Engineer: The target is FMN reductase (NADPH) from a Chloroflexota bacterium.

Target sequence: MTSVNQNISNSVTLVSGSPNVMSSSRRIGALILDKLSERKFETNIIDLSTLNSEALLGRKDDADVSSALEKVDEARIIVITSPIYRATYTGLLKVFFDLMPQGGLTGKICVPVATGGGNMHQLAVDHGLRPLVASLEGLTVANAIFATSNDLTEDTPSDALRNMLDNVMYELDALI

Starting minibinder: QKPKFSQYDAQAVQDVYKMIAREKGLDPGNPKTVKAVLKEVLEEFPESKEEAKEELEKLEKKL

All structures and binding effects here are computed predictions that only experiments could confirm.

What does the replacement R22Y do in the binder's first helix?

Analyst: The predicted effect is negative, so R22 stays. Neither the starting design nor this variant has a reliable placement on the target, leaving no contacts to explain the difference.

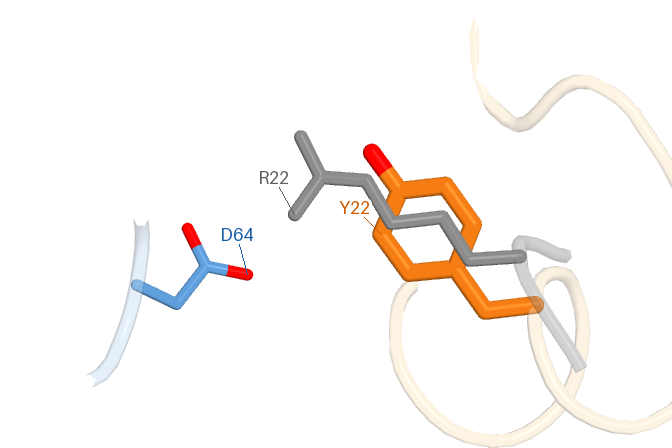
Binder R22Y with target D64, showing the old side chain in gray, the new one in orange and target residues in blue. Throughout, dashed lines are the polar contacts of just the one model drawn; a bond that most other predictions lack is treated as absent in the text.

Engineer: What about F45D, in a binder loop?

Analyst: Its predicted effect is also negative. An aromatic ring gives way to a small acid, but with neither version convincingly docked, the cause is unclear.

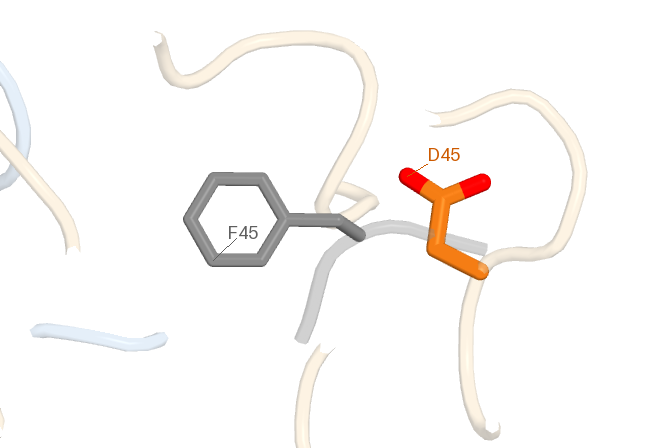
Binder F45D, with no target residue close enough to draw.

Engineer: And P3I, in the loop near the binder's N-terminus?

Analyst: The predicted effect is strongly positive, making this the best design so far. The binder now has a well-defined position, with I3 nestled against target R27, L31, L152, D155 and P157, and its backbone hydrogen-bonded to that of D155. Isoleucine offers a branched hydrophobic side chain and the backbone NH that proline lacks, and either may help anchor this loop.

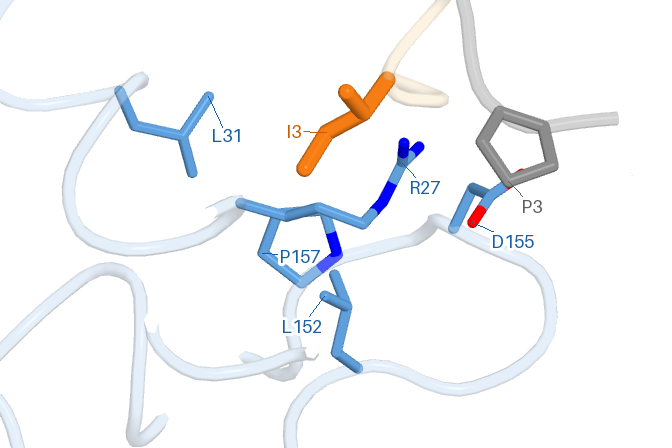
Binder P3I with target R27, L31, L152, D155 and P157.

Engineer: With I3 carried forward, how does E44D in the second helix fare?

Analyst: It is predicted to be neutral and is not kept. Both acids only graze target N20, V21 and M22, so a shorter side chain with the same charge probably changes little.

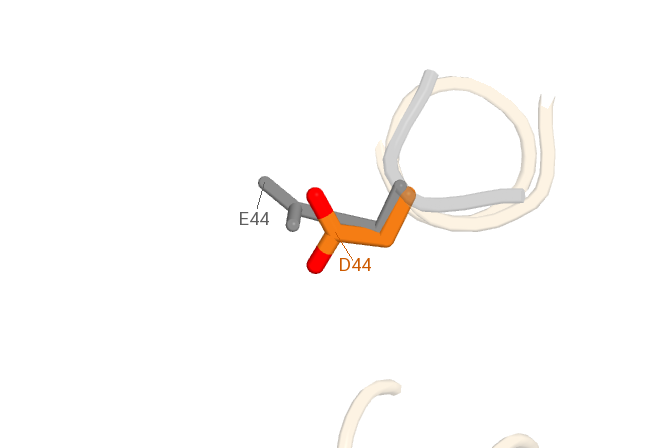
Binder E44D, with no target residue near enough to show.

Engineer: What happens with Y8E in the first helix?

Analyst: It has a large negative predicted effect. Binder Y8 lies against target A30, L33, T43 and I45, hydrogen-bonds to T43, and makes a backbone hydrogen bond to R26. With glutamate, the binder's placement becomes uncertain. A charged group is probably a poor substitute for a ring on this mostly nonpolar patch.

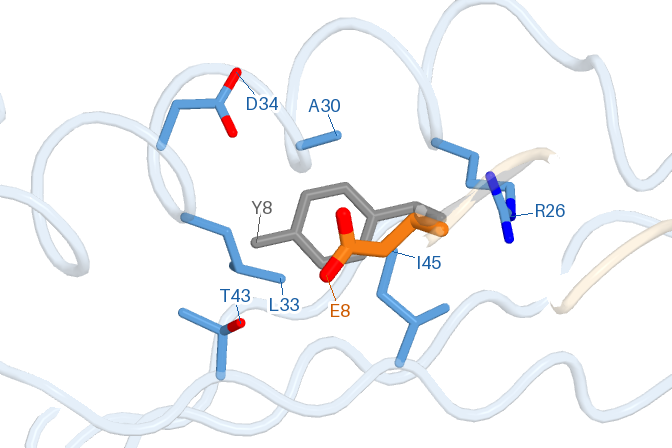
Binder Y8E with target R26, A30, L33, D34, T43 and I45.

Engineer: How about K2Y, in the N-terminal loop?

Analyst: The prediction is strongly negative. Binder K2 rests against target D155, which tyrosine hardly reaches. A flexible, positive side chain may suit this acidic loop better, although no salt bridge is modelled.

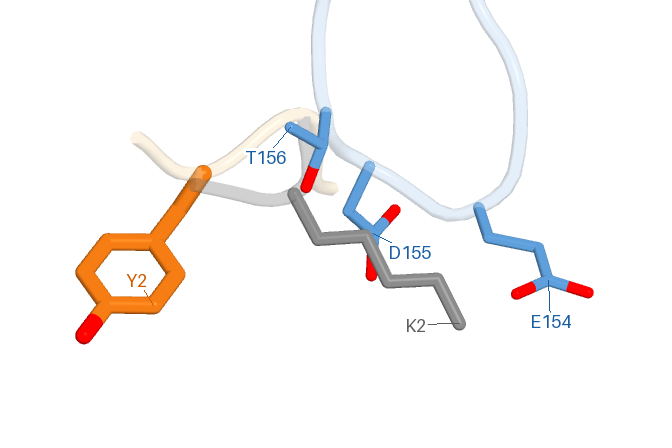
Binder K2Y with target E154, D155 and T156.

Engineer: What does F45N do in the loop after the second helix?

Analyst: Its predicted effect is strongly negative. In the best design so far, binder F45 leans on target V21 and M22, whereas the variant has no dependable docking. A small polar amide likely cannot cover those hydrophobic side chains as the ring does.

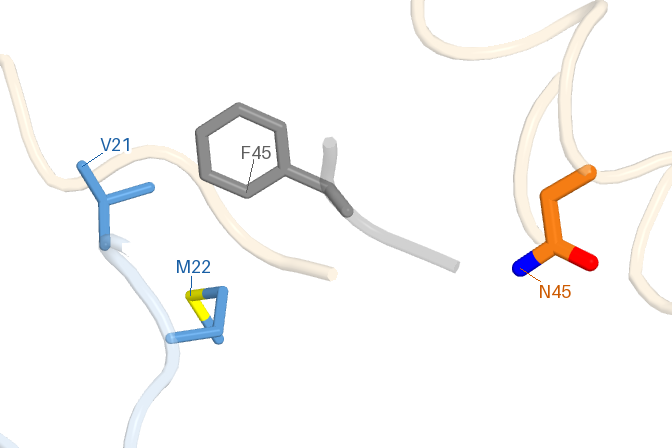
Binder F45N with target V21 and M22.

Engineer: And D9V, in the first helix?

Analyst: The predicted effect is negative and large. Binder D9 touches target M22 and forms salt bridges with R26 and R27. Valine cannot pair with those arginines and is a poor helix former, and either could explain why the variant has no clear placement.

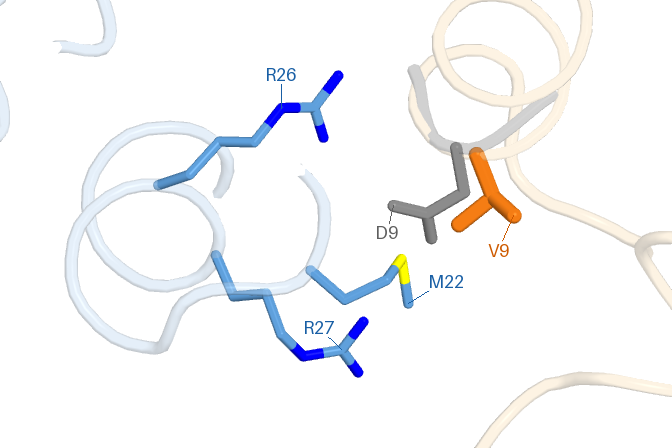
Binder D9V with target M22, R26 and R27.

Engineer: Further along that helix, what about V16S?

Analyst: This replacement is predicted to be strongly negative. Binder V16 makes a hydrophobic contact with target V21, and with serine the complex is no longer well defined. Serine is probably too small and polar to maintain that packing.

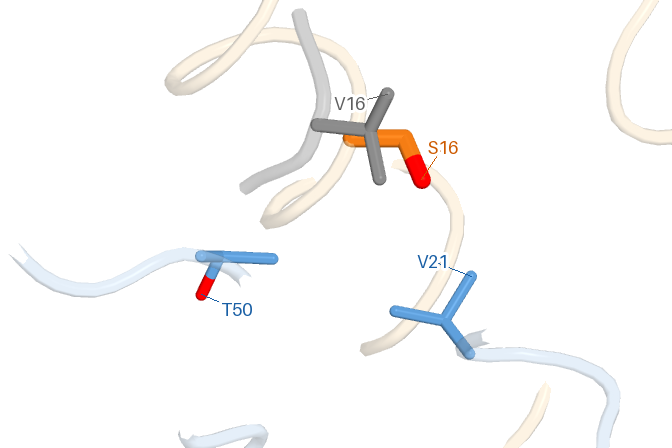
Binder V16S with target V21 and T50.

Engineer: How does R22Y fare now that I3 is present?

Analyst: Here the predicted effect is strongly negative. Binder R22 forms a salt bridge with target D64, and the variant cannot be placed reliably. Losing a positive charge near that acid may contribute, but this replacement also hurt the starting design, where no such contact was established.

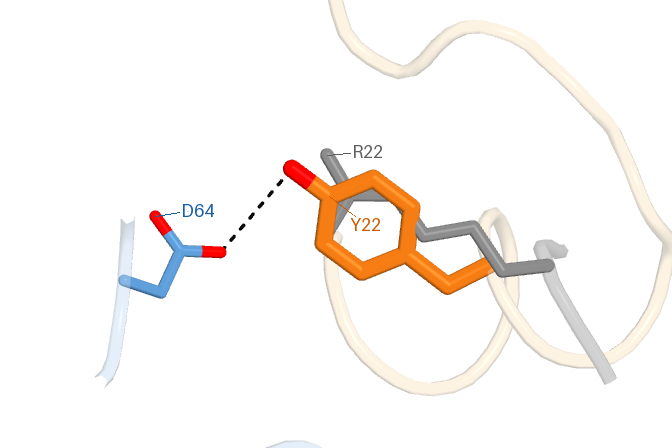
Binder R22Y with target D64.

Engineer: What comes of A12L, in the middle of the first helix?

Analyst: The predicted effect is negative. Binder A12 contacts target V21, and leucine keeps that contact while also reaching R26 and D47. More contact need not help: the larger nonpolar side chain may crowd charged groups that it cannot hydrogen-bond with.

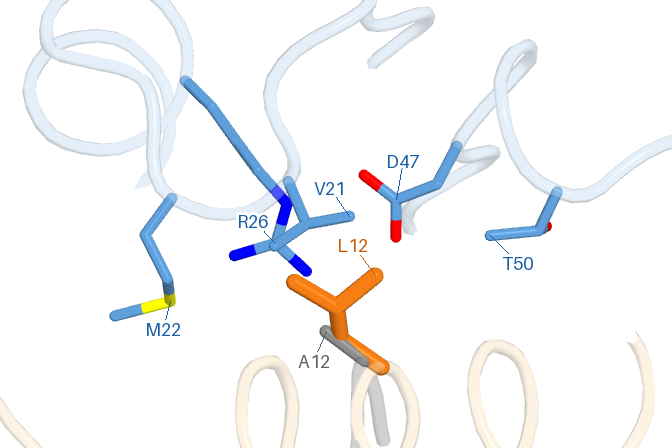
Binder A12L with target V21, M22, R26, D47 and T50.

Engineer: And the neighboring replacement, Q11E?

Analyst: A large negative effect is predicted. Binder Q11 has no persistent contact with the target, yet the variant's docking becomes uncertain. The contacts do not explain this result.

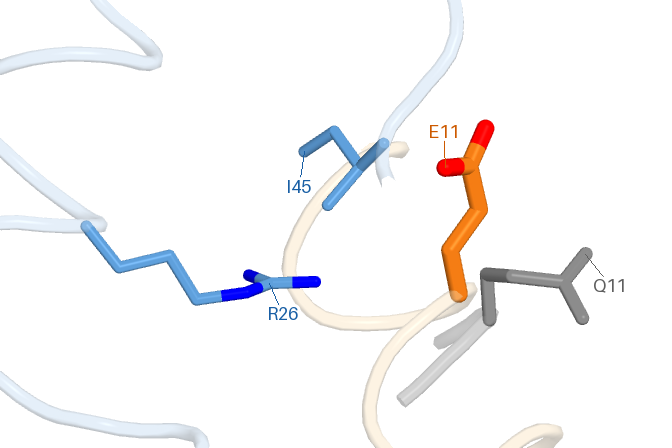
Binder Q11E with target R26 and I45.

Engineer: What about D15H, a turn further along?

Analyst: The predicted effect is positive, and this variant becomes the best design so far. Binder D15 sits close to target D47, putting like charges together. Histidine instead hydrogen-bonds to D47 while keeping the contact with target T50. The gain plausibly comes from exchanging repulsion for a compatible polar interaction.

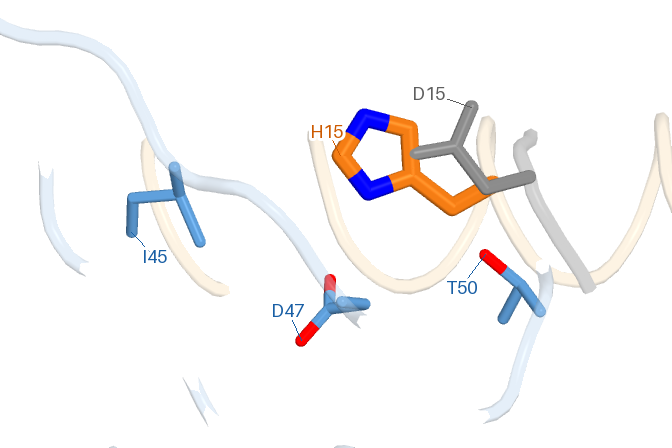
Binder D15H with target I45, D47 and T50.

Engineer: Building on I3 and H15, what does A12P do?

Analyst: It comes out strongly negative in the prediction. Binder A12 still touches target V21, while the proline variant has no settled position. Proline removes a backbone hydrogen-bond donor and likely distorts the helix that carries much of the interface.

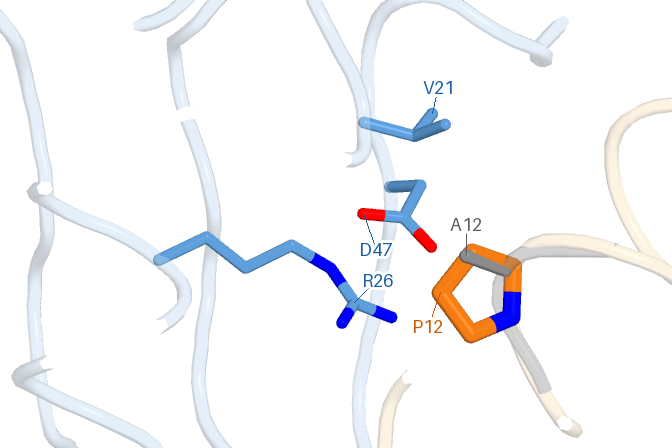
Binder A12P with target V21, R26 and D47.

Engineer: How does Y8L compare with the best design so far?

Analyst: Its predicted effect is strongly negative. Binder Y8 spans target A30, L33, D34, T43 and I45, retaining its hydrogen bonds to T43 and R26, and leucine leaves the docking unresolved. Since glutamate and leucine both fare badly, the site seems to need tyrosine's broad ring, its hydroxyl, or both.

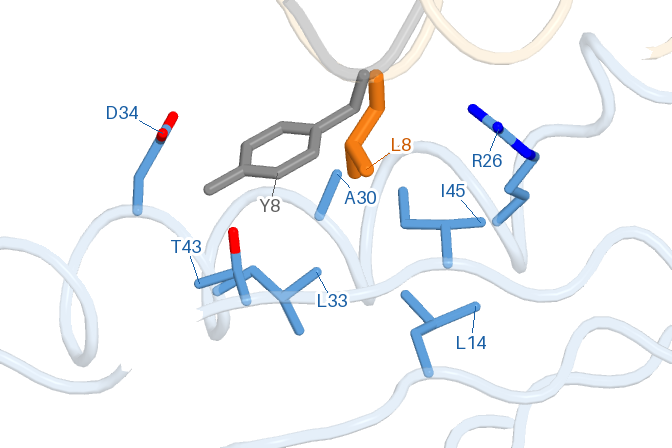
Binder Y8L with target residues including R26, A30, L33, D34, T43 and I45.

Engineer: And D9Y, next to it?

Analyst: Again the predicted effect is large and negative. In the best design so far, binder D9 only touches target M22, without the earlier salt bridges, and the tyrosine variant has no trustworthy placement. Both valine and tyrosine remove a negative charge near target R26 and R27, so that charge may matter even when a direct pairing is not modelled.

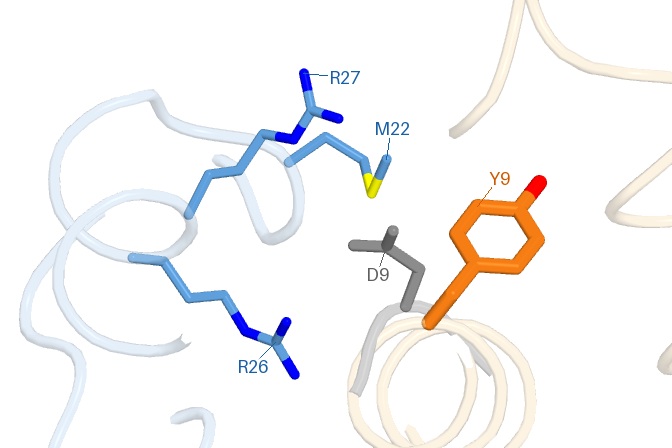
Binder D9Y with target M22, R26 and R27.

Engineer: What does E44Y do in the second helix?

Analyst: A positive effect is predicted, and the replacement is kept. Binder E44 has no lasting target contact in this background, and tyrosine just brushes target M22. Elsewhere, binder R22 loses its salt bridge with target D64. An uncharged ring may suit the methionine's surroundings better than either acid, but so light a contact does not really explain the gain.

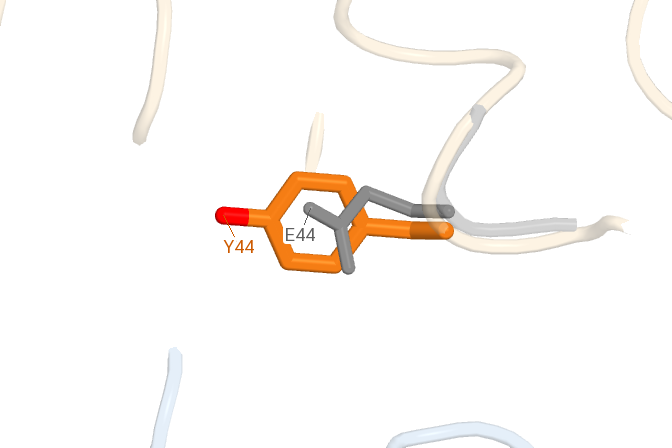
Binder E44Y, with no target residue close enough to draw.

Engineer: Which design is best overall?

Analyst: The one combining P3I, D15H and E44Y, whose predicted effect relative to the start is strongly positive and whose modelled interface is well defined.

Its sequence is: QKIKFSQYDAQAVQHVYKMIAREKGLDPGNPKTVKAVLKEVLEYFPESKEEAKEELEKLEKKL

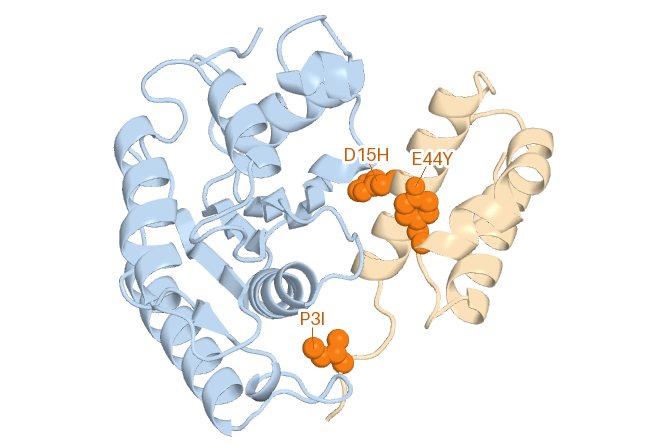
The whole final complex, with the target in pale blue, the binder in pale orange and side chains that differ from the start as orange spheres.

Engineer: What does this target want from a binder?

Analyst: The predictions favor an N-terminal anchor, with binder I3 against target L31, L152 and P157 and its backbone bonded to target D155, which binder K2 also touches.

Along the binder's first helix, they favor tyrosine at 8 for the target patch around L33, T43 and I45, an acid at 9 near target R27, a small alanine at 12, and histidine at 15 as a hydrogen-bond partner for target D47. Hydrophobic side chains at binder 16 and 45 cover target V21, with F45 also reaching M22. At the fringe, tyrosine is preferred to an acid at binder 44, for unclear reasons.

In the final model, binder K18 makes the salt bridge to target D64 and binder M19 rests on target T50, though neither position is tested by a replacement. Binder R22 hydrogen-bonds to the backbone of T50 and is favored over tyrosine.

The predictions disfavor an acid facing target D47, bulk or proline at binder 12, small polar side chains at 16 or 45, and giving up K2, Y8 or D9. They also disfavor glutamate at binder 11, so even a position without a steady contact may not be free to change.